# Designing a minibinder against a Sunxiuqinia cupin protein

The target is a cupin domain-containing protein from Sunxiuqinia, and the sequence used here may be just one domain of it.

Target sequence: MKKLFLVIAIAIFLSGCTKAQEIAKVEKTVIVQGTKTWDGTILPLYPQGQPEVTLVKFTIPPHTKLEWHKHTVINVGYMLKGSLSVISEHGDELILNEGDPIIELVNTSHYGENKTDAPVEIMVFYAGVKNEPFTILNED

The binding site combines strands and loops, with nonpolar side chains lying near acidic ones. Facing it is a 69-residue minibinder that makes contact mainly through two helices.

Starting binder: QQNLTPAEEEYLRRQARIIARKIRRLQEEAAASGGSGETPEEIRERYLNLMRFHFTDDELENIVFFMDQ

In silico complex, binder last:
Amino acid sequence: MKKLFLVIAIAIFLSGCTKAQEIAKVEKTVIVQGTKTWDGTILPLYPQGQPEVTLVKFTIPPHTKLEWHKHTVINVGYMLKGSLSVISEHGDELILNEGDPIIELVNTSHYGENKTDAPVEIMVFYAGVKNEPFTILNED
Amino acid sequence: QQNLTPAEEEYLRRQARIIARKIRRLQEEAAASGGSGETPEEIRERYLNLMRFHFTDDELENIVFFMDQ
Repeated sequence: MKKLFLVIAIAIFLSGCTKAQEIAKVEKTVIVQGTKTWDGTILPLYPQGQPEVTLVKFTIPPHTKLEWHKHTVINVGYMLKGSLSVISEHGDELILNEGDPIIELVNTSHYGENKTDAPVEIMVFYAGVKNEPFTILNED
Repeated sequence: QQNLTPAEEEYLRRQARIIARKIRRLQEEAAASGGSGETPEEIRERYLNLMRFHFTDDELENIVFFMDQ
């Protein structure tokens, strides 16, 4: 009986040790890489002019439907929190959850909606041109 | 507002016209349905808050100024 308990205790300890030996190392994880937006449209060429990059964090309250709009520049998002629906003028819908990337539509109208009871947080990078606005609201 | 180029001013004036039209439509729809419980000013404030998704505080200040012209 004492030898059997020792073997069981060693096996449990060795399993715990192997989990504890998962030590941090330098890791690279590609979250998204591509030449197409999420609807399969090929990204535009980079514009001419002085680059002006913008990195923003959006907080979208629960049960919030944003307006139809389009962006004229390449923009990429990363979901920090919650669940966001993105709807295109073509009727395509993409659902983004925490940790999901998006290569967002360019020159195609779309809107976001938080249909949930929790706030959405999303980080978005815009590859713009200095002194050039890149958002156009739909007129109706 | 003092440092707007003509192109920037034209852009912001266009956004202001679009936003004003949408606010007016929301206010008219609320009045026609017997009210949503919001005043016209509350509807305006709610919609302008949504526009913070697309415009900076400085851009919105100019947009509001042009809407009130």

On the target, the binder's first helix follows the stretch from Asn131 to Asp140, while its second lies across Phe58, Ile60, Leu66, Glu67 and His69. Both reach the target's Leu137.

All the structures and binding outcomes here come from computation, and none has been measured. A script chooses the mutations and applies them to the best design so far, the incumbent, which then serves as the comparison. Mutated residues always belong to the binder.

1. His54Tyr and Phe55Val change the end of the second helix and the loop after it. His54 rests against the target's His69, Thr135 and Leu137, and Phe55 also meets Leu137. The variant's predicted grip on the target is looser than before. The model cannot place it reliably, so its new contacts are unknown. Tyrosine may be too long for the histidine's space, or valine too short to cover the leucine.

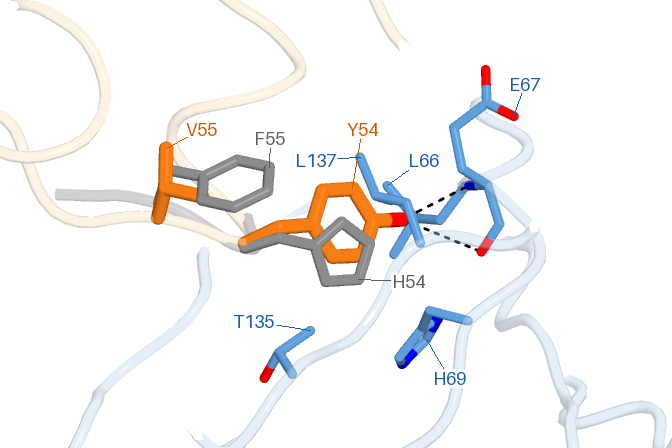
His54Tyr and Phe55Val near the target's Leu66, Glu67, His69, Thr135 and Leu137, with old side chains in gray, new ones in orange and target residues in blue. Each close-up shows one of several predicted models, with close polar atoms joined by dashes; only those that persist from model to model count as bonds in the text.

2. Next come Arg14Glu, Lys22Arg and His54Gln. In the first helix, Arg14 forms a salt bridge with the target's Glu139, while Lys22 pairs with its Glu67 and hydrogen-bonds to its Asn138 backbone. His54 sits against the target's His69, Thr135 and Leu137. We'd expect this variant to bind more weakly than the incumbent. No dependable pose emerges. Putting a negative charge opposite Glu139 is one suspect, and losing the histidine ring is another.

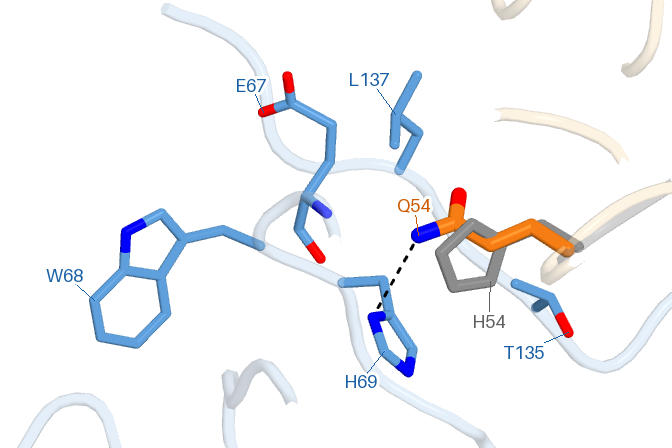
His54Gln with the target's Glu67, Trp68, His69, Thr135 and Leu137.

3. Gln15Asn, Ile19Thr and Arg25Leu all fall in the first helix. Gln15 grazes the target's Leu137, Ile19 sits firmly against it, and Arg25 just reaches the target's Asp140. In a word, the prediction is worse. The binding arrangement becomes uncertain. Threonine offers a leucine less nonpolar surface than isoleucine does, and Leu25 removes a positive charge near an acid, so either could contribute.

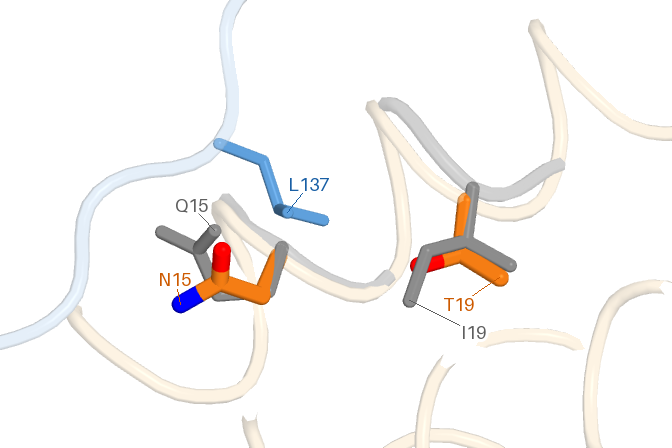
Gln15Asn and Ile19Thr beside the target's Leu137.

4. This design combines Gln15Trp, Ile18His and Arg25Lys. Ile18 lies against the target's Leu137 and Glu139, while Gln15 and Arg25 make only glancing contact with Leu137 and Asp140, respectively. Our model suggests that the combination severely hinders recognition of the target. It offers no trustworthy complex. A bulky tryptophan and a polar histidine may both disturb the fit around Leu137, though their effects cannot be separated.

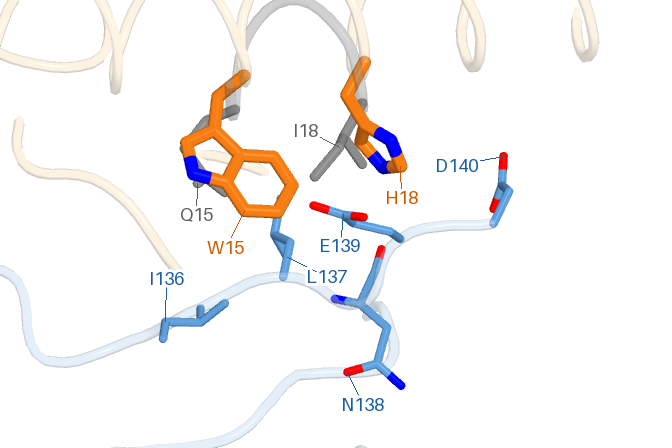
Ile18His and Gln15Trp alongside the target's Ile136 to Asp140.

5. Arg21Lys swaps one positive side chain for another in the first helix, where the arginine brushes the target's Glu139 and Asp140. If it goes ahead, the incumbent is predicted to be roughly matched as a binder. Lys21 forms a salt bridge with Asp140, but this brings no clear gain, perhaps because exposed charges interact nearly as well with water. The starting design remains the incumbent.

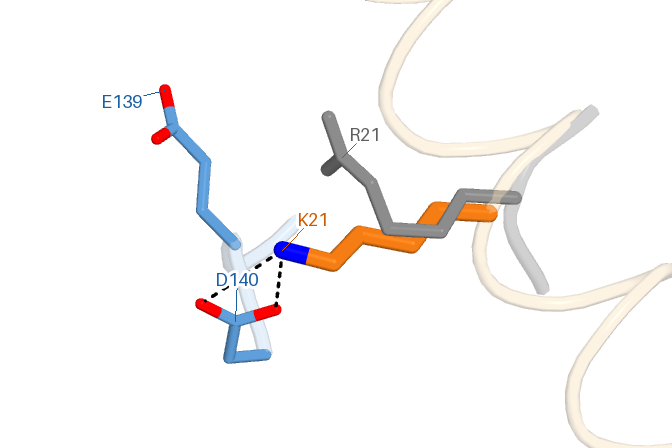
Arg21Lys near the target's Glu139 and Asp140.

6. Lys22Tyr, Tyr47Lys and Leu50Ile involve both helices. Lys22 bonds to the target's Glu67 and Asn138 backbone, Tyr47 leans on Glu67 and hydrogen-bonds to it, and Leu50 meets the target's Leu66. Together, these mutations are predicted to disfavor binding. The pose is too uncertain to read. Both original partners of Glu67 are replaced, and a lysine on the other helix may not reproduce their geometry.

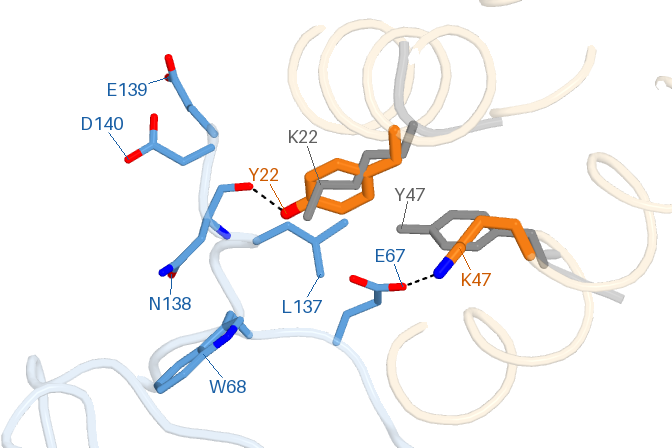
Lys22Tyr and Tyr47Lys with the target's Glu67, Trp68 and Leu137 to Asp140.

7. Now Lys22Arg and Leu50Ile come with Met51His. Lys22 holds the target's Glu67 and Asn138 backbone, Leu50 touches its Leu66, and Met51, in the second helix, lies against its Glu67 and Leu137. This variant's modelled grip is tighter than before. Each new side chain keeps its predecessor's partners, while the binder's His54 gains contact with Leu66 and Glu67 and loses its packing against Thr135. Arginine's broad charged tip may suit the acid and backbone together, and histidine may suit a partly polar spot, but no single mutation can take the credit. All three carry forward in the new incumbent.

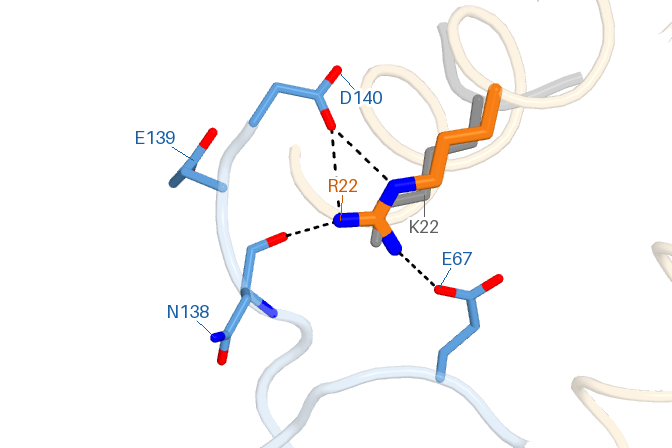
Lys22Arg with the target's Glu67, Asn138, Glu139 and Asp140.

8. Phe53Trp enlarges a ring in the second helix that nestles among the target's Phe58, Ile60 and Leu66. We'd expect binding to be much weaker than the incumbent's. The model finds no convincing placement. Since this is the only mutation, the likely lesson is about shape: the hydrophobic patch accommodates phenylalanine but seems to lack room for tryptophan's fused rings.

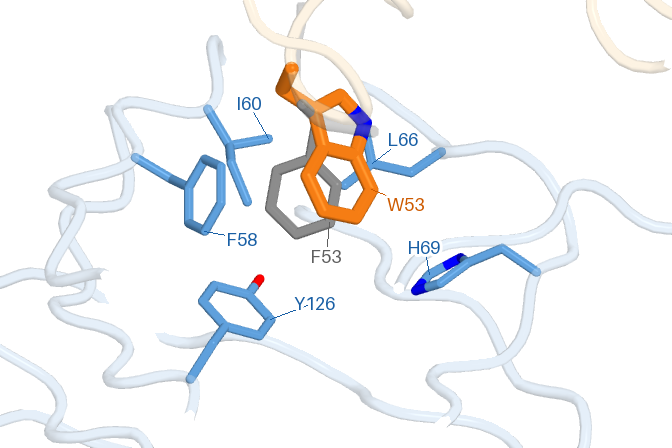
Phe53Trp with the target's Phe58, Ile60, Leu66, His69 and Tyr126.

9. Arg21Gly and Ile50Ala each shrink a side chain. In the current incumbent, Arg21 forms a salt bridge with the target's Glu139, and Ile50 rests on its Leu66. The short verdict from the model is much worse. Where the variant would sit is unclear. Alanine probably leaves Leu66 poorly covered, while glycine removes a charge and tends to destabilize helices.

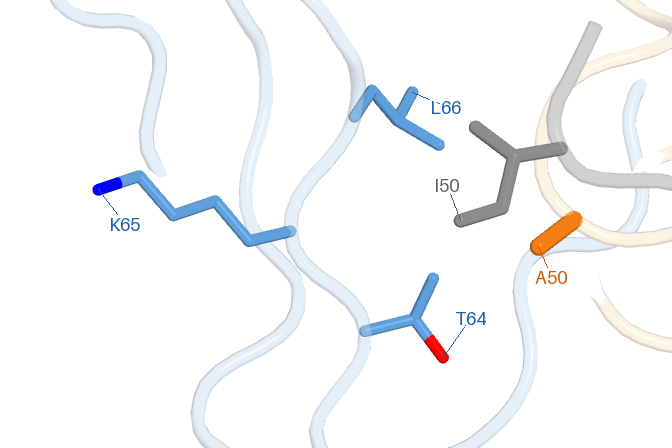
Ile50Ala near the target's Thr64, Lys65 and Leu66.

10. Arg25Gly removes a first-helix side chain that only skims the target's Asp140. Our model suggests that this hinders recognition. Gly25 makes no lasting contact with the target. Even a loosely held arginine may provide useful attraction to this acidic loop, and glycine's flexibility could add to the cost.

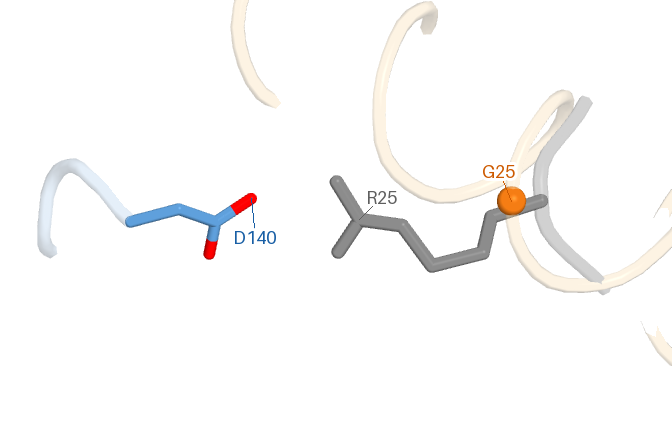
Arg25Gly beside the target's Asp140.

11. Ile50Leu returns position 50 to its starting residue, replacing an isoleucine that contacts the target's Leu66. With this mutation, the incumbent is predicted to be outperformed. Leucine touches the same partner, so the contacts don't explain the difference. It branches farther from the backbone and generally suits helices better, which may help. This becomes the incumbent, and it suggests that design 7 owed its gain to Arg22, His51 or both.

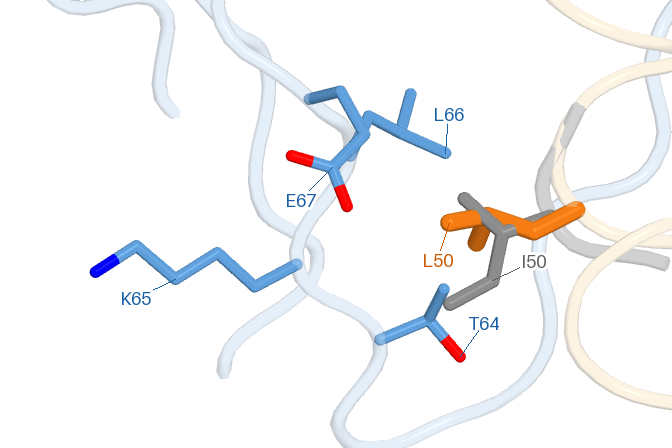
Ile50Leu with the target's Thr64, Lys65, Leu66 and Glu67.

12. Tyr11Phe, Leu50Asn and Phe53Arg arrive together. Tyr11, in the first helix, lies on the target's Pro133 and Thr135 and hydrogen-bonds to the Thr135 backbone. Leu50 and Phe53 share the target's Leu66, and Phe53 also reaches its Phe58 and Ile60. These mutations are predicted to strongly disfavor binding. No reliable complex results. Polar and charged groups probably suit that greasy patch poorly, and phenylalanine lacks the tyrosine's hydrogen-bonding hydroxyl.

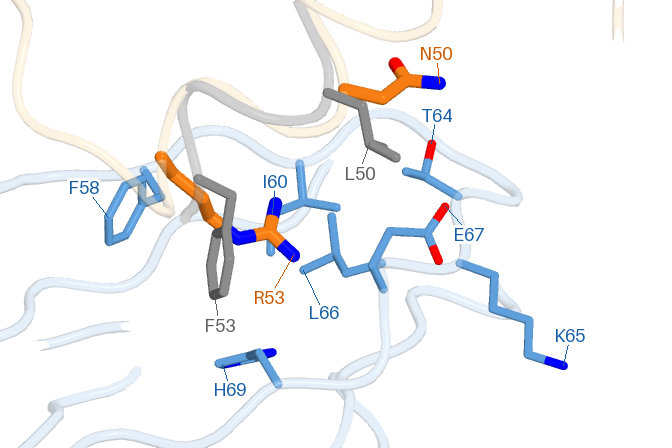
Phe53Arg and Leu50Asn, overlaid on the earlier design's pose, with the target's Phe58, Ile60, Thr64 to Glu67 and His69.

13. This design carries Asn3His, Glu8Met and His54Tyr. Asn3, in a loop, has no persistent target contact, and Glu8, in the first helix, touches the target's Asn131. His54 now fits among the target's Leu66, Glu67, His69 and Leu137, hydrogen-bonding to the Glu67 backbone and, through its own backbone, to Thr135. The variant's predicted grip is far looser than before. Its position on the target is unresolved. His54Tyr, shared with design 1, is the leading suspect because a longer ring could disrupt this crowded spot, although it is never tested alone.

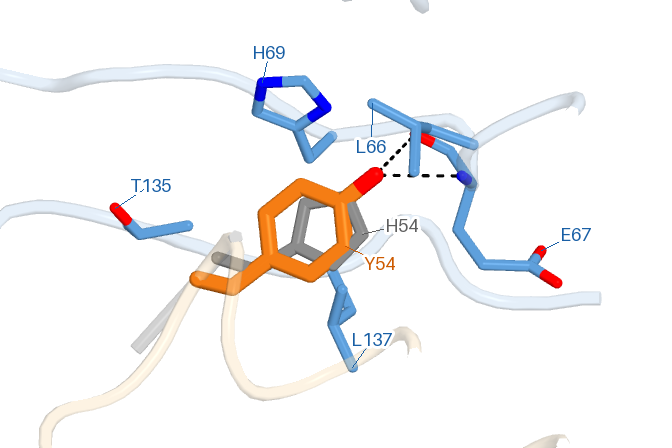
His54Tyr with the target's Leu66, Glu67, His69, Thr135 and Leu137.

14. Gln15Trp and Ile19Leu change neighbors of the target's Leu137. Gln15 now hydrogen-bonds to that residue's backbone, and Ile19 makes nonpolar contact with it. We'd expect far weaker binding than the incumbent's. The model cannot settle on a pose. As in design 4, tryptophan may be too large to sit where glutamine does, but leucine's different branching could also matter.

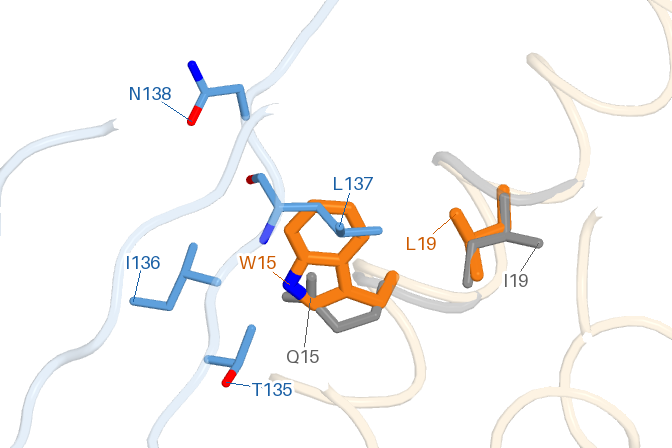
Gln15Trp and Ile19Leu, overlaid on the earlier design's pose, with the target's Thr135 to Asn138.

15. Arg25His replaces an arginine that, in this incumbent, forms a salt bridge with the target's Asp140. Summed up in a word, the forecast is worse. His25 has no stable target contact, and the binder's His54 also loses its hydrogen bond to the target's Glu67 backbone. Histidine is shorter and mostly uncharged at neutral pH. Taken with design 10, this suggests that position 25 benefits from reach and positive charge.

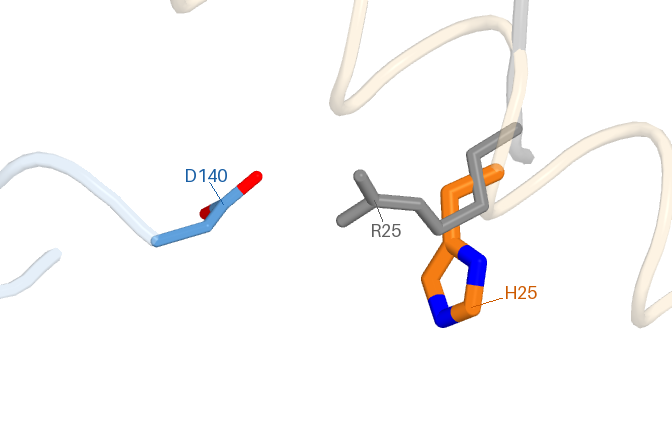
Arg25His near the target's Asp140.

16. Arg22Asp reverses the charge of a residue that bridges the target's Glu67 and Asp140 and hydrogen-bonds to its Asn138 backbone. Our model suggests that this greatly hinders recognition. No credible pose remains. Aspartate cannot donate that hydrogen bond, and it would probably repel the acids that arginine attracts.

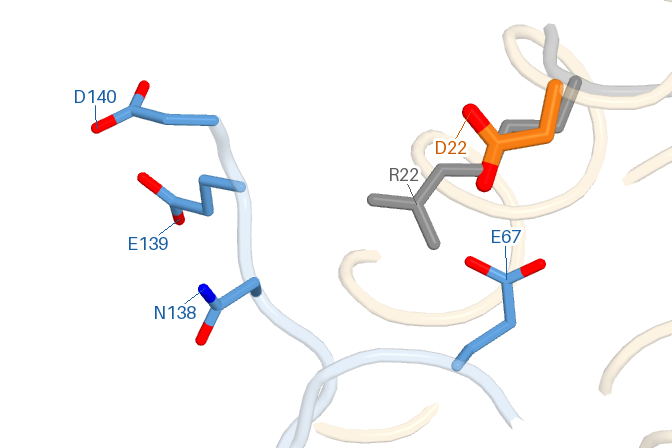
Arg22Asp with the target's Glu67, Asn138, Glu139 and Asp140.

17. Arg22Lys is paired with Phe53Asn. Arg22 links the target's Glu67, Asn138 and Asp140, while Phe53 covers its Phe58, Ile60 and Leu66. If these go ahead, the incumbent is predicted to be much the better binder. The variant cannot be placed with any certainty. Lysine is compatible with the starting pose, so suspicion falls mainly on the small, polar asparagine facing a hydrophobic patch.

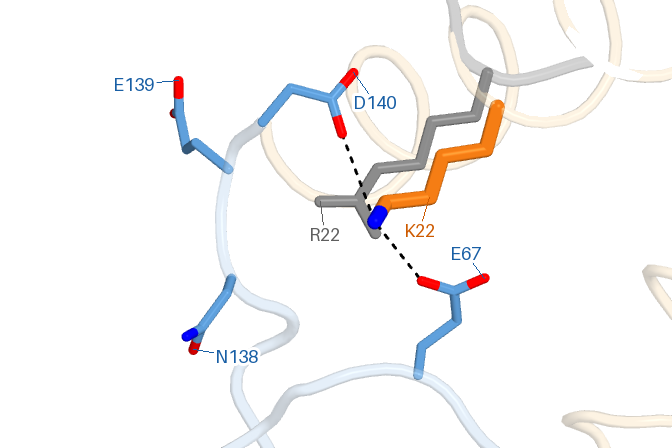
Arg22Lys with the target's Glu67, Asn138, Glu139 and Asp140.

18. Glu8Met and Arg21Lys both lie in the first helix. Glu8 touches the target's Asn131, and Arg21 now forms a salt bridge with its Asp140. The pair is predicted to favor binding. Met8 spreads across the target's Asn131, Glu132 and Pro133, Lys21 only brushes Asp140, and the binder's Arg22 settles more closely against Asp140. Methionine plausibly helps by covering the proline and removing a negative charge near Glu132. Arg21Lys is about neutral in design 5, which points toward Met8, although that test uses a different background. Both mutations are kept.

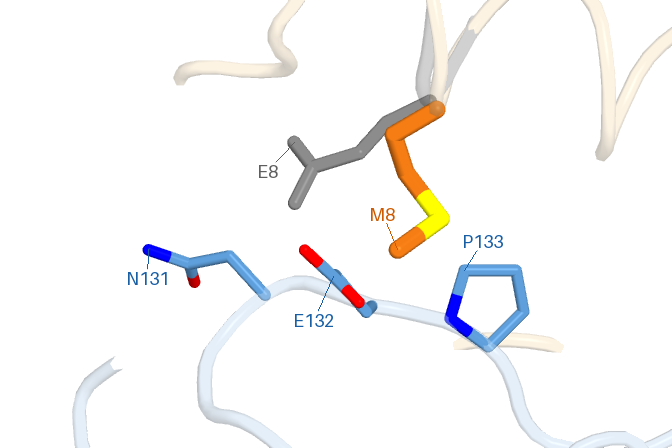
Glu8Met with the target's Asn131, Glu132 and Pro133.

Design 18 is the best overall, carrying Glu8Met, Arg21Lys, Lys22Arg and Met51His. It is predicted to bind far better than the starting design, and the model is confident about its interface.

Final binder: QQNLTPAMEEYLRRQARIIAKRIRRLQEEAAASGGSGETPEEIRERYLNLHRFHFTDDELENIVFFMDQ

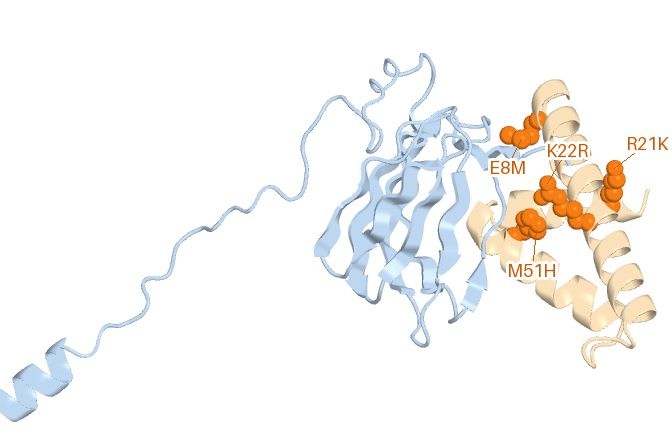
The whole final complex, with the target in pale blue, the binder in pale orange and side chains that differ from the start as orange spheres.

So what does this target want? The predictions favor nonpolar side chains of the right shape on its hydrophobic surfaces. The binder's Phe53 covers the target's Phe58, Ile60 and Leu66, with leucine preferred to isoleucine at position 50. The binder's Ile18, Ile19 and Phe55 gather around the target's Leu137, and Met8 and Tyr11 cover its Pro133.

The predictions also favor positive charges at binder positions 14, 22 and 25, facing the target's Glu139, Glu67 and Asp140, while position 21 accepts arginine or lysine. The binder's Tyr11, Gln15, Arg22 and His54 hydrogen-bond to the target's backbone, and its Tyr47 and His51 flank the target's Glu67.

The clearest things to avoid, on these predictions, are tryptophan at binder position 53, aspartate at 22, and glycine or histidine at 25. Evidence from combined mutations also argues, less firmly, against an acid at 14, bulk at 15, small or polar residues at 50 and 53, and replacing His54.